# Reshaping a minibinder for a DUF1836 domain-containing protein

The binder covers a loop and the flanking helices of a DUF1836 domain-containing protein, a surface where methionine, leucine and tyrosine sit among polar side chains.

Target: MKKIARSLAGLHLPRYQELPQMGLYLEQTATYINEALAPLENVHLTSSMVSNYVKHDLIASPKKKLYSRQQIAELVFIAVSKNVLSLADLCEALKLQRSNYDTETAYNYMVDELENVLAYVFGFKGELTDVGHEHGEYEYGEYKTMLRNVIMTVSYKVYLDKYFAQFTGQEEE

Starting binder: MRFLDLRNLSPADVDFLERLFRARLAEAKDEHEREQYERALRALAEYRRTGTIAPADRWLFRGDGLRDFYRRFLQ

All structures and outcomes here are computed, not measured. Each trial mutates the best design so far, called the reference.

## The edges of the site

Trial 1 makes D13→Q/R62→F. Binder D13 has no steady contact, and R62, in a loop, grazes target E35. Predicted affinity improves, and both mutations are kept. Q13 stays off the interface, while F62 packs against target E35. The ring may supply a better packing surface, though its effect is not isolated.

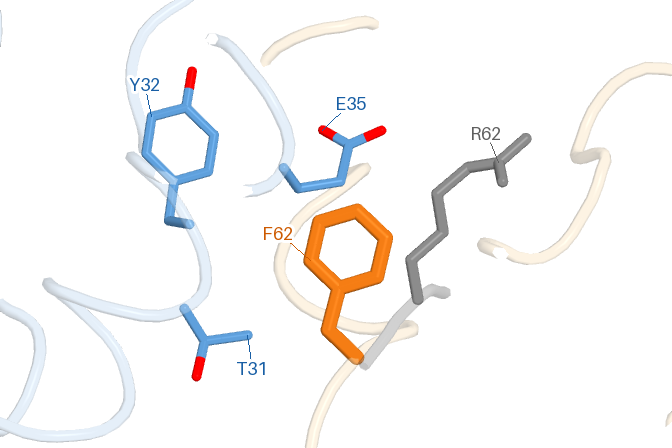
R62→F near target T31, Y32 and E35, with the old side chain gray, the new one orange and target residues blue. Only one of the repeated predictions is pictured each time, with dashes for its possible hydrogen bonds; the text follows the consensus of the predictions, so the two can differ.

Trial 2 makes R39→M in binder helix 2, where the arginine hydrogen-bonds to target Q21 and packs on M22. The variant is a stronger predicted binder and becomes the reference. M39 only brushes target M22, but the pose shifts. Binder F3 gains target Y32 and A36, and H32 gains G23, while A56, W59 and F62 lose some packing. The benefit probably comes from this reseating.

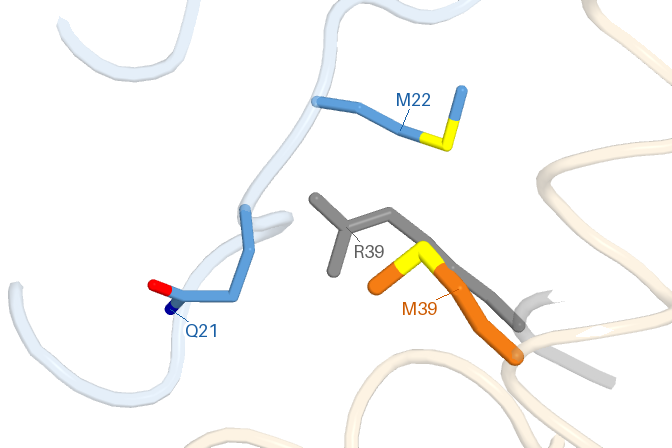
R39→M beside target Q21 and M22.

## Rings and their surroundings

Trial 3 makes H32→D/F62→Y. Binder H32, in helix 2, packs on target M22, G23, Y25 and L66 and hydrogen-bonds to the G23 backbone. F62 now lies against target L24, Q28, T31 and Y32. The modelled hold is far weaker, so the reference stands. No reliable pose emerges. Aspartate may poorly replace a packed ring, or the added hydroxyl may not fit.

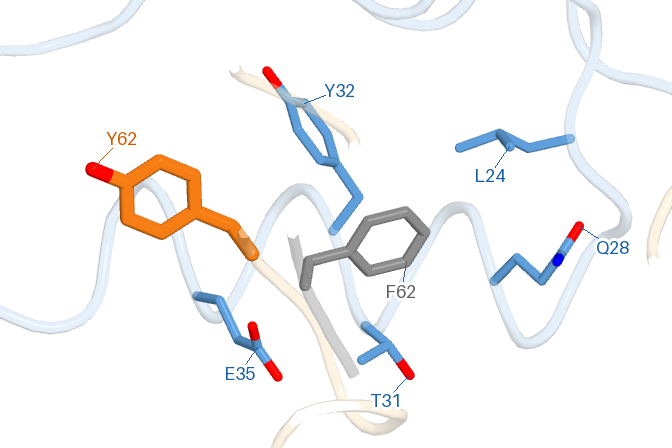
F62→Y, overlaid on the reference pose, with target L24, Q28, T31, Y32 and E35.

Trial 4 makes A56→D/D64→E/Y70→R. Binder A56, in helix 3, skims target Q17 and Q21, and the other two make no lasting contact. The combination is predicted to benefit binding and is carried forward. The new residues touch the target as little as the old, so contacts do not explain the gain.

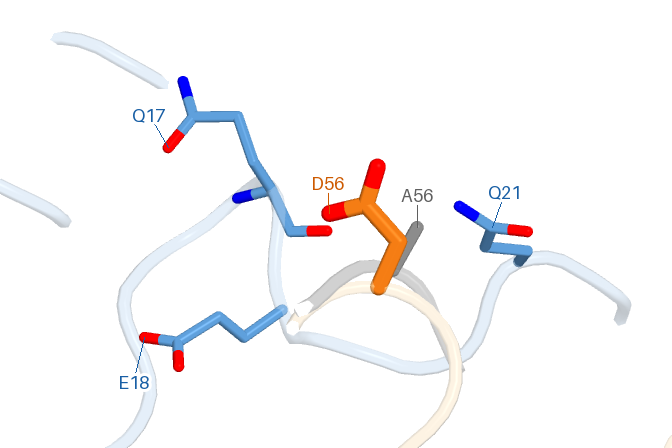
A56→D near target Q17, E18 and Q21.

Trial 5 makes F3→W in the binder's N-terminal loop, where phenylalanine packs on target Y32, E35 and A36. Computed affinity worsens, and F3 stays. W3 keeps target Y32 and A36 but trades E35 for P14. Binder R2 loses its hydrogen bond to the target S7 backbone and its packing on P39, suggesting that the larger ring displaces its neighbor.

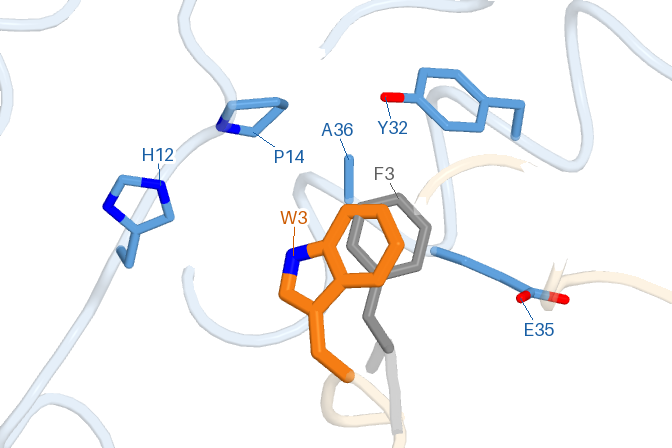
F3→W among target H12, P14, Y32, E35 and A36.

Trial 6 makes R2→I/F3→Y/F62→H. Binder R2 holds target S7 and P39, while both phenylalanines pack on Y32. The variant is a much weaker predicted binder and is dropped. Its placement is uncertain. Isoleucine has no hydrogen-bonding side chain, and both rings become more polar, so any of the three could be responsible.

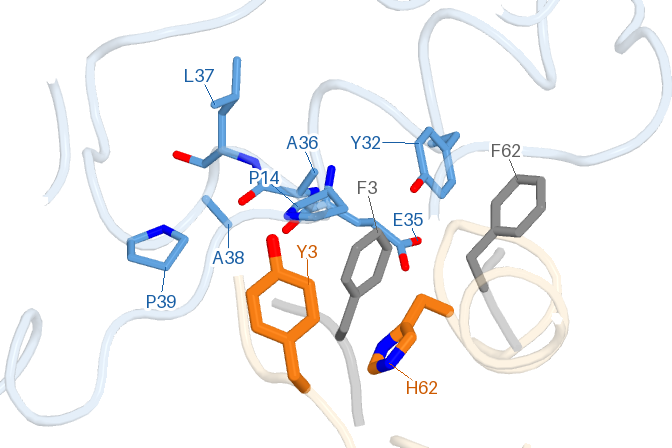
F62→H and F3→Y, overlaid on the reference pose, near target P14, Y32 and E35 through P39.

Trial 7 makes H32→W/D56→N/F62→S. Binder H32 grips the target loop around G23, D56 skims Q17 and Q21, and F62 covers L24 and the adjoining helix. The expected hold weakens sharply, leaving the reference unchanged. The model settles on no dependable pose. Tryptophan may crowd the histidine's site, and serine offers little packing surface.

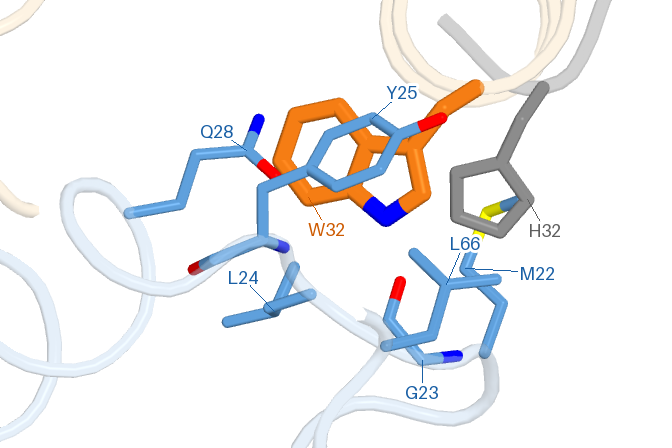
H32→W, overlaid on the reference pose, with target M22 through Y25, Q28 and L66.

## Helix 3 and the adjoining contacts

Trial 8 makes W59→V/F62→Y. Binder W59 spans target L19, P20, Q21 and M22 and shares Y32 with F62. The pair is predicted to harm binding greatly and is discarded. No convincing complex forms. Valine probably cannot cover the indole's footprint, although tyrosine may contribute too.

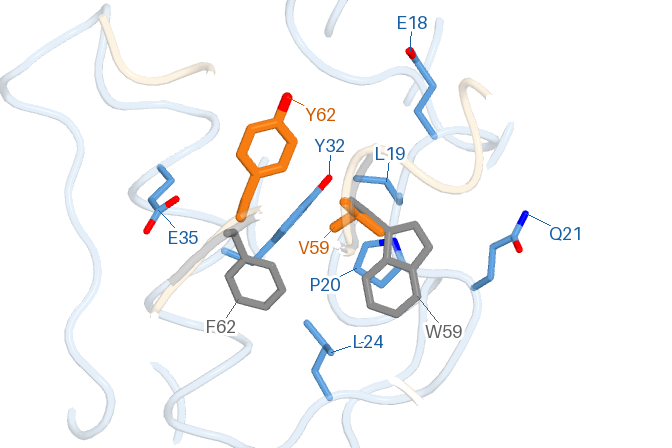
W59→V and F62→Y, overlaid on the reference pose, near target E18 through Q21, L24, Y32 and E35.

Trial 9 makes R58→A, at a helix 3 residue that only grazes target E18. Predicted affinity falls steeply, so R58 stays. A58 packs on E18, but binder F3 loses target Y32 and E35. The arginine may support the binding geometry indirectly, or its charge may complement the nearby glutamate.

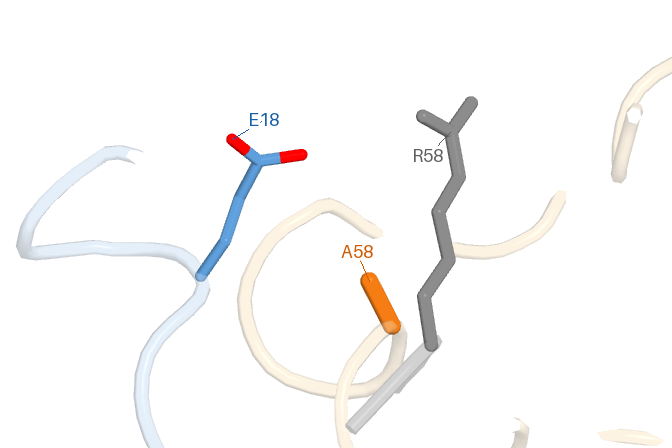
R58→A beside target E18.

Trial 10 makes F3→Y/M39→Q/G63→N. Binder F3 packs on target Y32, E35 and A36, M39 brushes Q21 and M22, and the G63 backbone hydrogen-bonds to E35. The variant is predicted to bind far more weakly and is set aside. The pose shifts, moving Y3 to target L11 and P39. Q39 makes no steady contact, N63 merely grazes target T31 and E35, and R2 loses both partners. Binder W59 trades target Q21 for L24. Glycine may allow a backbone shape that asparagine disturbs, but the causes cannot be separated.

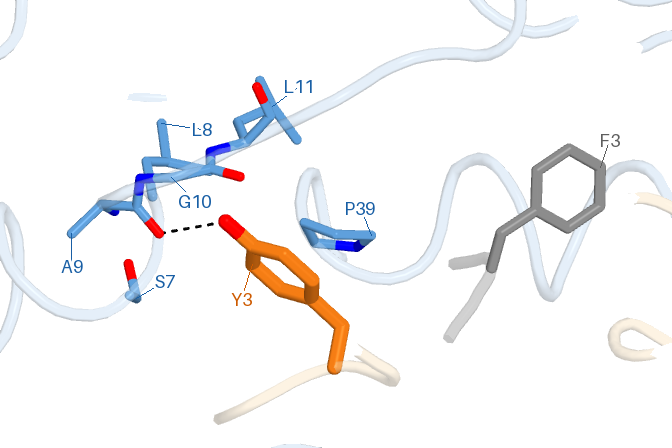
F3→Y, with the old binder overlaid on the new pose, near target S7 through L11 and P39.

Trial 11 makes E33→D/F62→N. Binder E33 lightly touches target Y25, and F62 packs on L24, Q28, T31 and Y32. The modelled hold is much weaker, and neither mutation is kept. The binder cannot be placed with confidence. Losing the ring is the likelier cause, since every replacement of F62, always alongside other mutations, has ended this way.

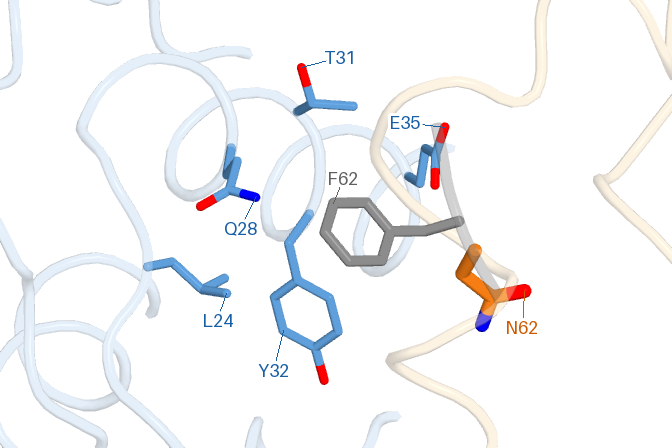
F62→N among target L24, Q28, T31, Y32 and E35.

Trial 12 makes M39→R/W59→Y. Binder M39 sits lightly against target Q21 and M22, while W59 covers L19 through M22 and Y32. The predicted harm is large, and the reference holds. R39 regains its original contacts, binder P55 meets target Q17, and D56 forms a salt bridge with target R69. However, Y59 packs only on target P20 and Q21, binder R2 loses S7, and binder Q36 loses M22. The new contacts apparently cannot repay these losses.

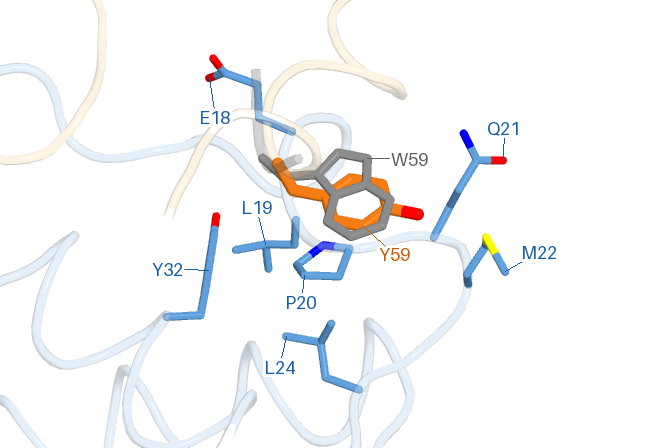
W59→Y beside target E18 through M22, L24 and Y32.

Trial 13 makes F3→R/W59→F, changing two binder rings that pack on target Y32. Computed affinity drops sharply, and the variant is rejected. In a shifted pose, R3 has no steady partner and F59 packs only on target L24. Binder M39 packs on target M22, and R58 and R70 form salt bridges with target E35 and E27. Binder R2 loses both contacts, and D30 loses its hydrogen bond to target Y25. Charge pairs again seem a poor substitute for aromatic packing.

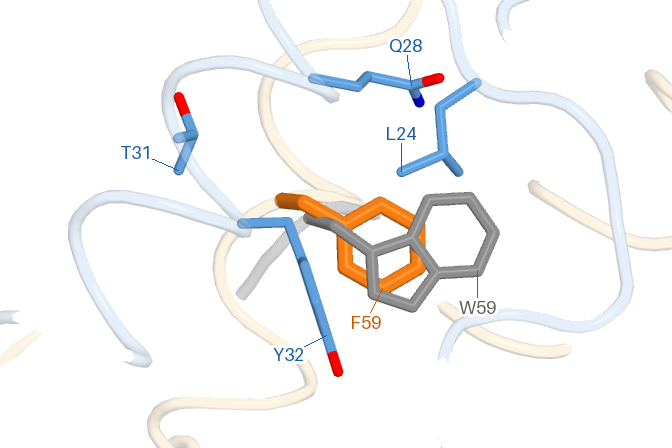
W59→F, with the old binder overlaid on the new pose, near target L24, Q28, T31 and Y32.

Trial 14 makes D56→F/R58→A. Binder D56 skims target Q17 and Q21, and R58 grazes E18. The variant is a far weaker predicted binder and is not kept. It yields no trustworthy pose. R58→A was very costly alone, so F56 need not be to blame.

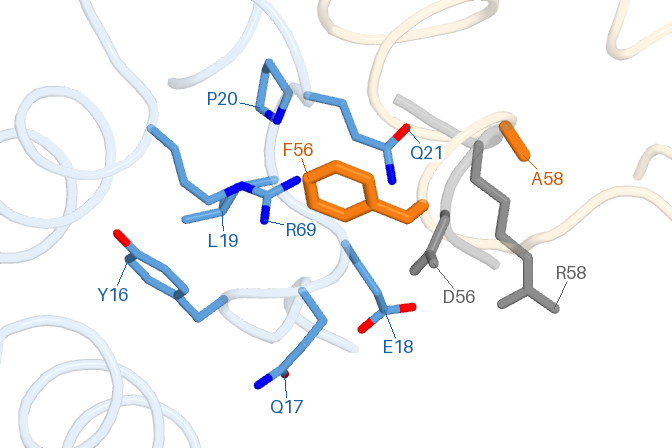
D56→F and R58→A, overlaid on the reference pose, near target Y16 through Q21 and R69.

Trial 15 makes R2→W/F3→M/W59→I. Binder R2 holds target S7 and P39, F3 covers Y32, E35 and A36, and W59 bridges the loop to Y32. The expected hold is far weaker, and the reference remains. No clear binding mode appears, suggesting that hydrophobicity alone cannot replace the original shapes and hydrogen bond.

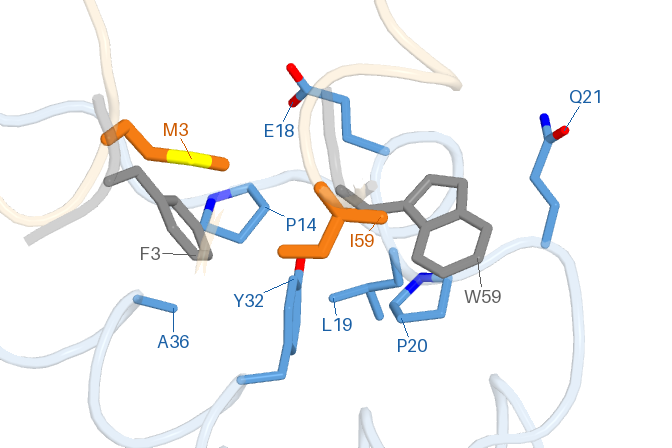
W59→I and F3→M, overlaid on the reference pose, near target P14, E18 through Q21, Y32 and A36.

## What the target favors

The best design comes from trial 4 and carries D13→Q/R39→M/A56→D/R62→F/D64→E/Y70→R. It has a confidently modelled interface and is predicted to bind far better than the start.

Final binder: MRFLDLRNLSPAQVDFLERLFRARLAEAKDEHEREQYEMALRALAEYRRTGTIAPDDRWLFFGEGLRDFRRRFLQ

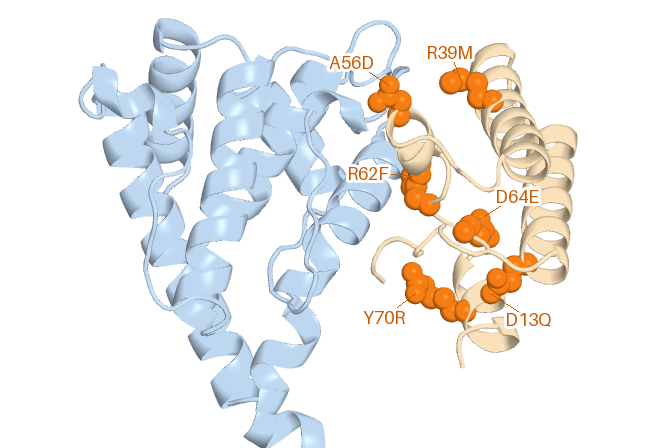
The final complex, with the target pale blue, the binder pale orange and mutated side chains as orange spheres.

The predictions favor three binder rings around target Y32: phenylalanines at 3 and 62, and tryptophan at 59, which also covers the target loop. That loop is further held by binder H32, E35 and Q36 on target M22, and by D30 on Y25. Binder R2, H32 and G63 add hydrogen bonds involving backbone atoms. Methionine is preferred over arginine at binder position 39, and arginine over alanine at 58, despite their light contacts.

The predictions argue against enlarging F3 to tryptophan or trimming R58 to alanine. They also discourage shrinking W59, replacing H32 or making F62 polar, even where a salt bridge is gained, though those mutations were tested only in combination.